# Tuning a minibinder against a Psychrobacter hydrolase

The target is an alpha/beta fold hydrolase from an unclassified Psychrobacter, possibly just one domain of it: MLTFDNEGIGESLSTELAKCSASLISWGRHDMPAVLDALQDEFPDATYHLIGHSAGGQLIGLMPNYQAIGSVFNVACSSGRIKNMGMPYKLKAMGFMDAFIPFTNLTLGYTPSDKIGMGEPLPRGVARQWREWCNGAGYIKTAFGKSIHTHFYDELSMPALWLGFSDDDIANSENMDDMIRVFKKNARRKAILRP

The starting design is an 85-residue minibinder: MSVFLIPLKPGEKRKVLVKLPQNGGDYPSDVDDDVDADDVDADPNVLQILVDISDDEENGAFKEDEVLFKGGKKIARFIQYVPKK

Structure prediction before any mutation:
Amino acid sequence: MLTFDNEGIGESLSTELAKCSASLISWGRHDMPAVLDALQDEFPDATYHLIGHSAGGQLIGLMPNYQAIGSVFNVACSSGRIKNMGMPYKLKAMGFMDAFIPFTNLTLGYTPSDKIGMGEPLPRGVARQWREWCNGAGYIKTAFGKSIHTHFYDELSMPALWLGFSDDDIANSENMDDMIRVFKKNARRKAILRP
Amino acid sequence: MSVFLIPLKPGEKRKVLVKLPQNGGDYPSDVDDDVDADDVDADPNVLQILVDISDDEENGAFKEDEVLFKGGKKIARFIQYVPKK
Repeated sequence: MLTFDNEGIGESLSTELAKCSASLISWGRHDMPAVLDALQDEFPDATYHLIGHSAGGQLIGLMPNYQAIGSVFNVACSSGRIKNMGMPYKLKAMGFMDAFIPFTNLTLGYTPSDKIGMGEPLPRGVARQWREWCNGAGYIKTAFGKSIHTHFYDELSMPALWLGFSDDDIANSENMDDMIRVFKKNARRKAILRP
Repeated sequence: MSVFLIPLKPGEKRKVLVKLPQNGGDYPSDVDDDVDADDVDADPNVLQILVDISDDEENGAFKEDEVLFKGGKKIARFIQYVPKK
């Protein structure tokens, strides 16, 4: 029995990820709404406001209880579209998306992104959807009418602030604009900060 | 992936501290809402966001002129997003 329980690659950690059936869609449709429902039960007289970093901000329009969210603040939340990335990072992203993800999902059953400095380890379903959406036009819109038949992106009307950083190779201004366009109706303000 | 859902009563203010990755992170590796207020001004990777619904629901609860980063600097400018055609 290995004792590496969540520190880098332990056998127990990799086994849990390999068996994990999570996806970006399940995060947006089930996990995030469940947290909001629990908060509403605990604080019934409050208003609710969301801060999303990266994927956390992308998925709001999948939430069936989105109407309870009064404000949104998205940090480095973008489409991640490879075509909009600058060189040389674009080459690393292409290798990650088109070689590393498919290979590790097939051989290990999950994507150990931490091994190559590309964030945290990902469940297979999350990595596959992320790859698919980043290679498509409009990120999550790539899945509309295919794996996503019910969503609320056209209904979101809450105010939203979007913050990005000029040295972010993935969540650059163009990729932020791609993601912002998916949120058609809400009041949208944007800042790009040079660190 | 990091998501914070913040319950806010009328007239309530809440300060949220978000620790961002230090090095070009594609995903947040740490999010810590327990960051000590005294550490905000010293830590270059902490984003401080004031949440306050007391003014105007139409503009939302996130106060754009009270967003601080890199040792307490205010974010200079949020501008209206203008869609490209």

The binder's first strand runs alongside a target strand, making backbone hydrogen bonds to the target's His49, Ile51 and His53. Binder Val3 and Leu5 reach toward a target helix bearing Met32, Val35, Leu36 and Leu39, while binder Phe62 and Phe78 rest on the target's strands.

Structures and binding effects alike are computed here, not measured. Each candidate adds swaps to the best design so far, the incumbent, and is compared with it.

## 1. D26I, E57V and G60W

Binder Asp26 has no stable partner, Glu57 grazes target Pro159, and Gly60 grazes target Ser71 and Pro159. Should D26I, E57V and G60W go forward? They are optional: predicted binding is about the same, so the starting design stays.

The pose shifts, with Ile26 meeting target His53 and Trp60 meeting target Leu161 and Arg189. Binder Ala61 and Phe62 leave target His49, so gains and losses may cancel.

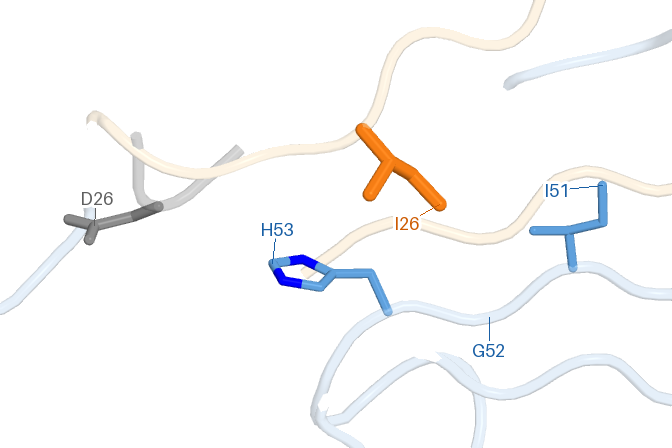
D26I near target Ile51, Gly52 and His53, with the old side chain in gray overlaid on the new pose, the new one in orange and target residues in blue. Each close-up shows one of several predicted models, with close polar atoms joined by dashes; the text follows the consensus of the predictions, so the two can differ.

## 2. E64W

Binder Glu64, on the fourth strand, forms a salt bridge with target Arg189. What's the verdict on E64W? Favorable: predicted binding is stronger, and this becomes the incumbent.

In a shifted pose, Trp64 lies against target His49, Ile51, Ser71 and Phe73 and hydrogen-bonds to that serine. This lone swap earns the credit, probably because the partly hydrophobic patch suits an uncharged, greasy side chain well enough to repay the lost salt bridge.

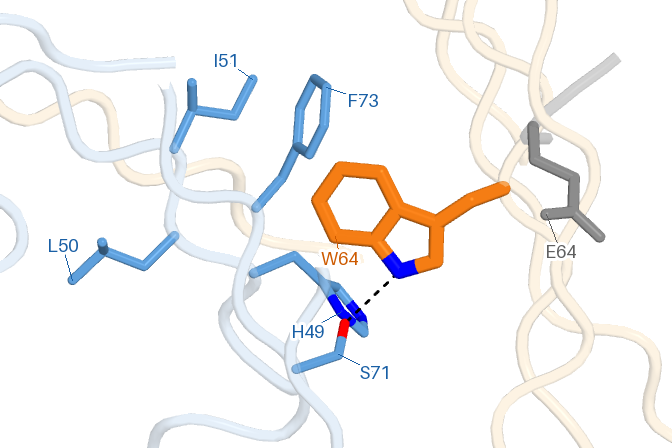
E64W with target His49, Ile51, Ser71 and Phe73, the old binder overlaid on the new pose.

## 3. L8T and E66Y

Binder Leu8 touches target His49 and shares a backbone hydrogen bond with target Thr47, while binder Glu66 leans on target Phe73. How does binding fare with L8T and E66Y? It is predicted to improve, and both swaps carry forward.

Thr8 keeps the backbone bond and adds hydrogen bonds to Thr47. Tyr66 contacts Phe73 and His49, hydrogen-bonding to the latter. A small hydroxyl plausibly suits the polar loop, and a ring suits aromatic neighbors, but either swap could be responsible.

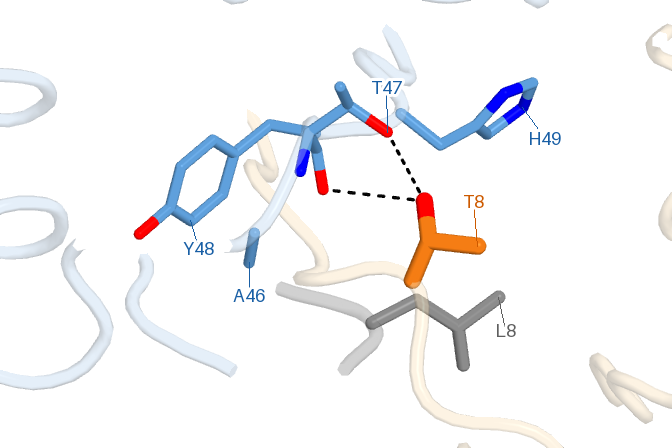
L8T beside target Ala46, Thr47, Tyr48 and His49.

## 4. T8Y, V16L and Y27W

Binder Thr8 bonds to target Thr47, and Val16 brushes target Ile51. Binder Tyr27 sits against target Phe165, Leu193, Arg194 and Pro195 and hydrogen-bonds to Asp167. Do T8Y, V16L and Y27W enhance affinity? No, predicted affinity falls, and the incumbent stays.

Tyr8 lies along target residues 47 to 49 but loses threonine's extra hydrogen bonds, and Leu16 finds no lasting partner. Trp27 abandons tyrosine's patch for target Phe4. The losses at positions 8 and 27 are both plausible causes.

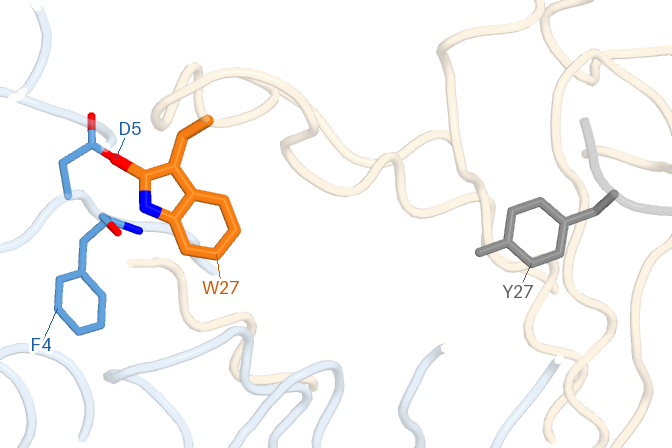
Y27W with target Phe4 and Asp5, the old binder overlaid on the new pose.

## 5. Q80M and V82T

On the binder's fifth strand, Gln80 skims several target residues, including Pro159, and Val82 touches target Ser71. Are Q80M and V82T worth adopting? They can be left out: modelled binding hardly moves, and the incumbent remains.

Met80 settles on Pro159, and Thr82, similar in shape to valine, keeps Ser71. Binder Thr8 loses a hydrogen bond to target Thr47, but these changes appear to add up to little.

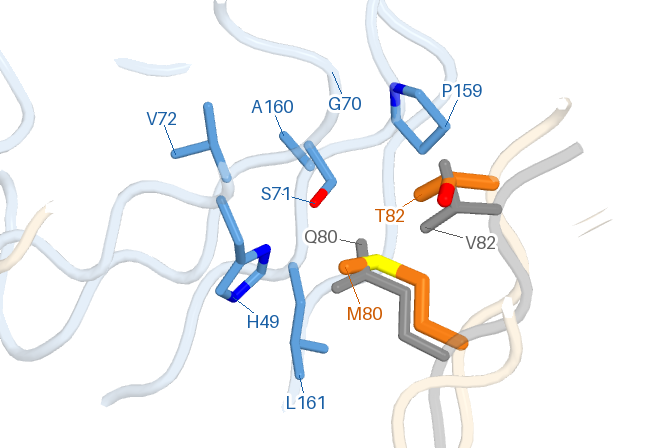
Q80M and V82T near target His49, Ser71, Pro159 and Leu161.

## 6. V3I and I49M

Binder Val3 nestles among target Phe4, Met32, Leu50 and Gly56, and binder Ile49 touches target Phe73. What's the call on V3I and I49M? Unfavorable: binding is predicted to weaken, so both are dropped.

Ile3 loses Leu50. Met49 adds target Ile51, while binder Ile6 loses its packing there. Even conservative hydrophobic swaps may disturb a close fit, though neither can be blamed alone.

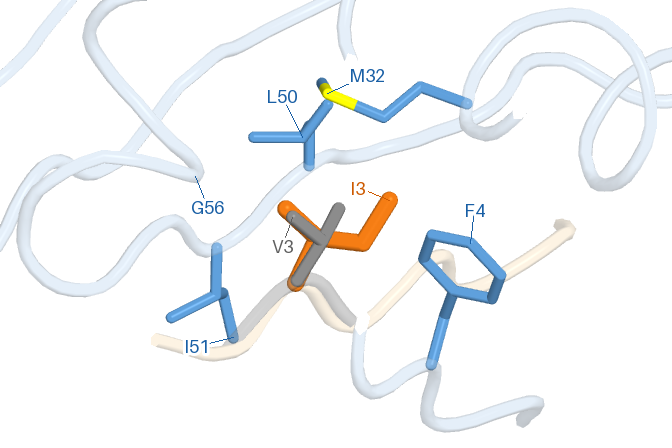
V3I among target Phe4, Met32, Leu50, Ile51 and Gly56.

## 7. I6M, L47Q and I75A

Binder Ile6 touches target Met1 and Ile51 and pairs with the backbone of target His49. Binder Leu47 covers target Val75 and Phe165, and Ile75 meets target Leu193. What happens with I6M, L47Q and I75A? Predicted binding is severely impaired, and the incumbent holds.

Met6 keeps the old contacts and adds packing against His49. Gln47, however, only grazes Phe165, and Ala75 loses touch with the target. Stripping hydrophobic cover from this nonpolar surface is the likeliest cost.

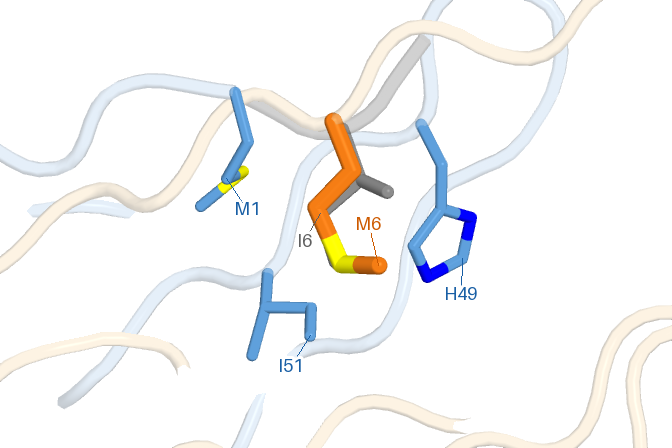
I6M beside target Met1, His49 and Ile51.

## 8. M1F and F4W

Binder Met1 contacts target Asn6, Trp27 and Ala55. Binder Phe4 contacts target Thr3 and Ile51, pairing with the latter's backbone. Do M1F and F4W raise affinity over the incumbent? No, computed affinity drops sharply, and neither is kept.

Both new residues retain those contacts, and Phe1 adds target Gly56, so the contacts don't explain the drop. The larger rings may strain the fit around the paired strands.

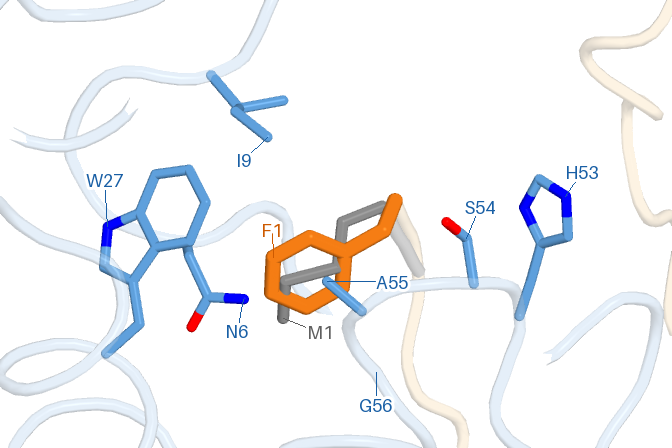
M1F near target Asn6, Trp27, Ala55 and Gly56.

## 9. L20F and F78G

Binder Leu20 touches target Phe165, while Phe78 covers target Leu161, Leu163 and Ala191. Should L20F and F78G advance? No, they are predicted to undermine binding.

The pose shifts, Phe20 moves to target His53, and Gly78 makes no lasting contact. Glycine removes a large hydrophobic side chain and generally destabilizes strands, making it the likelier culprit, although it isn't tested alone.

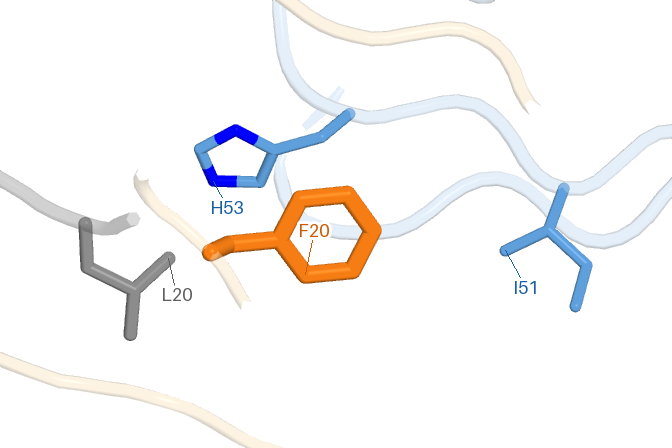
L20F with target Ile51 and His53, the old binder overlaid on the new pose.

## 10. V3F, W64V and V82T

Binder Val3 contacts target Phe4, Met32, Leu50 and Gly56. Binder Trp64 by now rests only on target His49, and Val82 on target Ser71. What's the verdict on V3F, W64V and V82T? Favorable: modelled binding strengthens, giving a new incumbent.

Phe3 keeps Met32 and Gly56, trading its other partners for Val35 on the target helix. Val64 still touches His49, suggesting that tryptophan's bulk is no longer needed. Thr82 meets target His49 and Gly70. Better helix packing may contribute, but the credit belongs to the set.

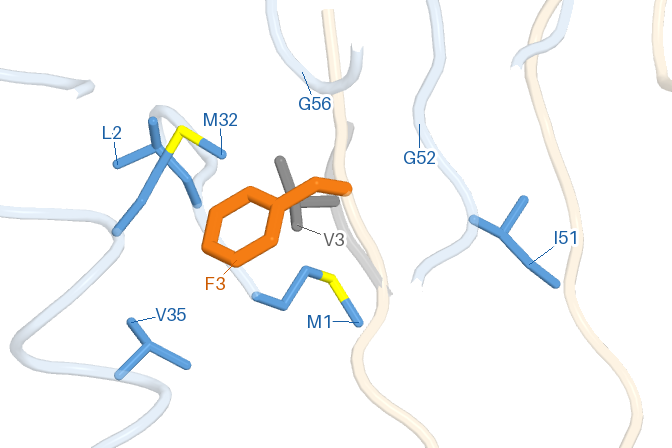
V3F near target Met32, Val35, Ile51 and Gly56.

## 11. K9V, Q22F and Q80M

Binder Lys9 touches target Phe43, and Gln22 skims target Tyr89, Asp167 and Asp168. Binder Gln80 now touches target Pro159 and hydrogen-bonds to the backbones of target Val72 and Leu161. How does binding respond to K9V, Q22F and Q80M? It is essentially unchanged in the prediction, so the incumbent stays.

Val9 keeps Phe43, and Phe22 lies against target Phe165 and both aspartates. Met80 exchanges hydrogen bonds for packing along target residues 159 to 161. Extra contact need not help, perhaps because a phenyl ring offers acidic neighbors little.

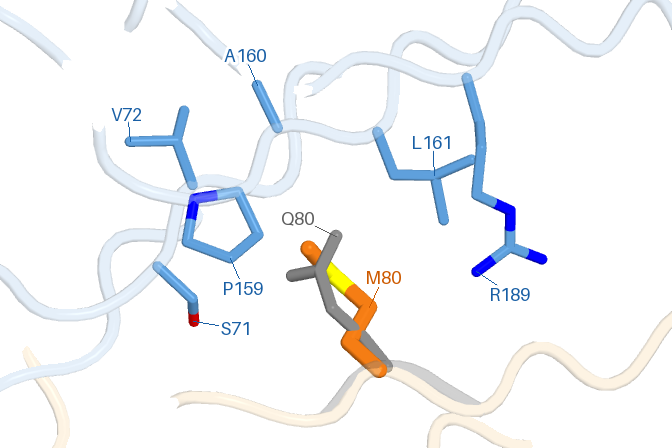
Q80M near target Val72, Pro159, Ala160 and Leu161.

## 12. Q80M

Binder Gln80 again starts against target Pro159, bonded to the backbones of target Val72 and Leu161. Does Q80M alone enhance affinity? No, predicted affinity is comparable, and glutamine stays.

Met80 contacts target Pro159, Ala160 and Leu161. With the swap isolated, nonpolar packing and hydrogen bonding look like an even trade here.

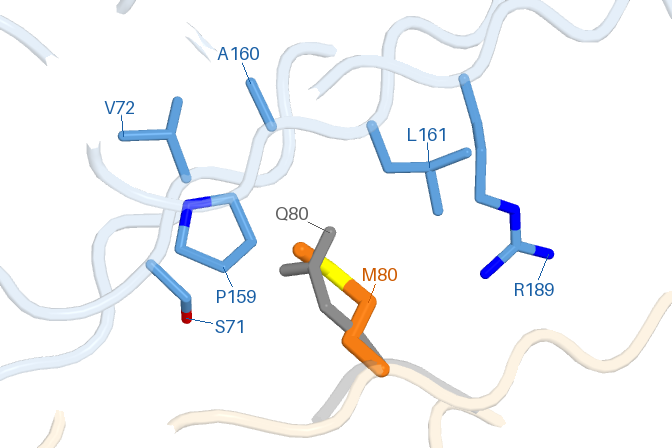
Q80M with target Ser71, Val72, Pro159, Ala160, Leu161 and Arg189.

## 13. E12K and F62Y

Binder Glu12 has no persistent target contact, and by now neither does Phe62. Should E12K and F62Y join the design? They are optional: computed binding seems unaffected, and they are left out.

Neither Lys12 nor Tyr62 engages the target, which probably explains why a charge reversal and an added hydroxyl matter so little.

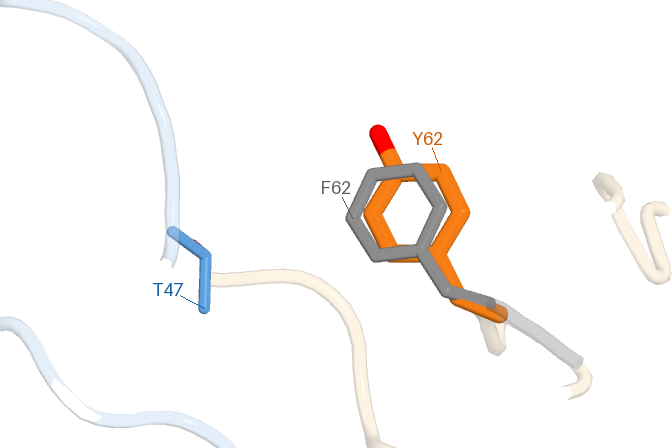
F62Y with target Thr47.

## 14. I6S and K85R

Binder Ile6 now holds the target only through its backbone bond to target His49. Binder Lys85 hydrogen-bonds to the backbone of target Gln67. What's the call on I6S and K85R? Unfavorable: weaker binding is predicted, and the incumbent stands.

Ser6 keeps the backbone bond, while Arg85 loses Gln67, and binder Leu5 slips off target Tyr48. Serine favors strands less than isoleucine does, so it may loosen the binder's first strand.

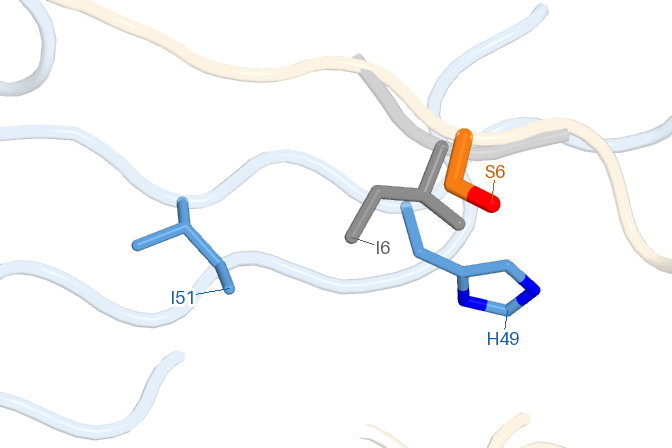
I6S beside target His49 and Ile51.

## 15. Q22V and K85R

Binder Gln22 lightly brushes target Tyr89, Asp167 and Asp168, and Lys85 bonds to target Gln67. Where do Q22V and K85R leave binding? About where it is, by prediction, so neither carries forward.

Val22 has no stable partner, and Arg85 merely grazes target Thr47. Losing the Gln67 bond seems tolerable here, which points toward I6S as the previous candidate's problem without proving it.

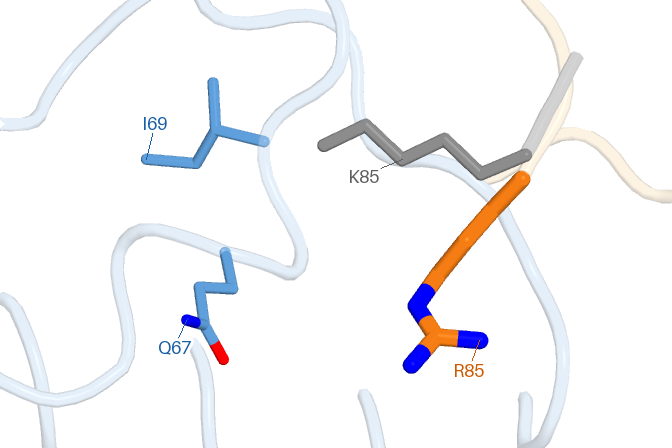
K85R with target Gln67 and Ile69.

## 16. F3A and D26F

Binder Phe3 contacts target Met32, Val35 and Gly56, while Asp26 just reaches target Pro195. Do F3A and D26F improve on the incumbent's affinity? No, modelled affinity is comparable, and the incumbent remains.

The pose shifts, with Ala3 touching target Phe4 and Gly56, and Phe26 finding target Asp5 and Ile9. The new contacts may offset the lost helix packing, or the ring at position 3 may be dispensable.

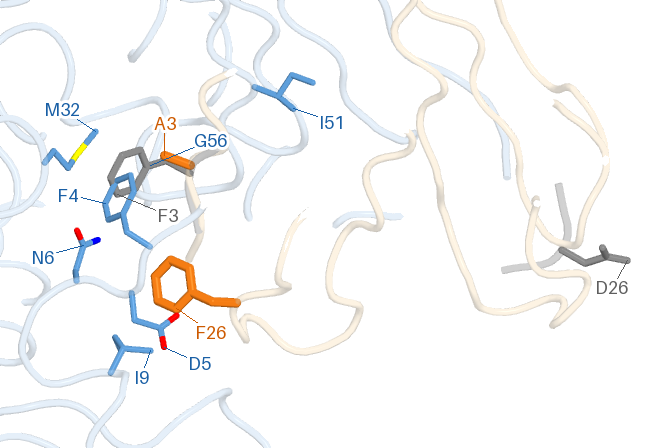
F3A and D26F near target Phe4, Asp5, Ile9, Met32 and Gly56.

## What this target wants

The best design overall is candidate 10: MSFFLIPTKPGEKRKVLVKLPQNGGDYPSDVDDDVDADDVDADPNVLQILVDISDDEENGAFKVDYVLFKGGKKIARFIQYTPKK

It carries V3F, L8T, E64V, E66Y and V82T, and is predicted to bind far better than the start, with a confidently modelled interface.

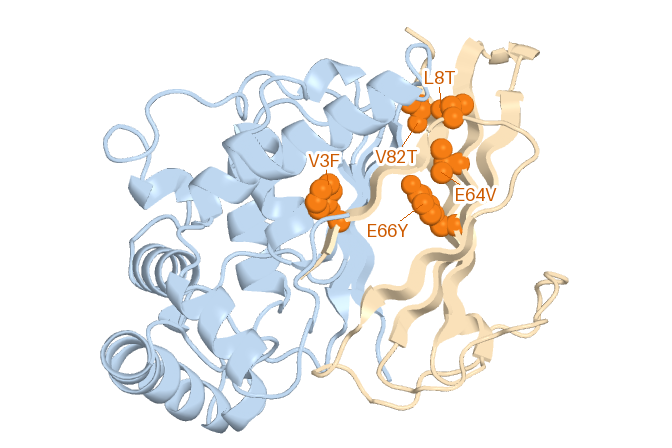
The final complex, with the target in pale blue, the binder in pale orange and side chains that differ from the start as orange spheres.

The predictions favor a binder whose first strand pairs with target His49, Ile51 and His53 while binder Leu5 packs into the neighboring helix. They favor keeping binder Met1, Phe4 and a strand-forming Ile6. Position 3 follows no simple size rule, though phenylalanine fits.

Around target His49, Ile51 and Phe73, the predictions favor hydrophobic or aromatic side chains over glutamate at binder positions 64 and 66, with the cleanest evidence at 64. A small hydrogen-bonding residue at position 8 appears to suit target Thr47. Binder Tyr27, Leu47, Ile75 and Phe78 cover the nonpolar surface around target Leu163, Phe165 and Leu193, with the tyrosine also bonding to target Asp167.

Judging from grouped swaps, the predictions disfavor shrinking that hydrophobic cover or making it polar, enlarging binder positions 1 and 4 or 8 and 27, and putting serine at position 6. Binder positions 12, 22, 26, 62 and 80 appear to tolerate the swaps tried, with no predicted gain.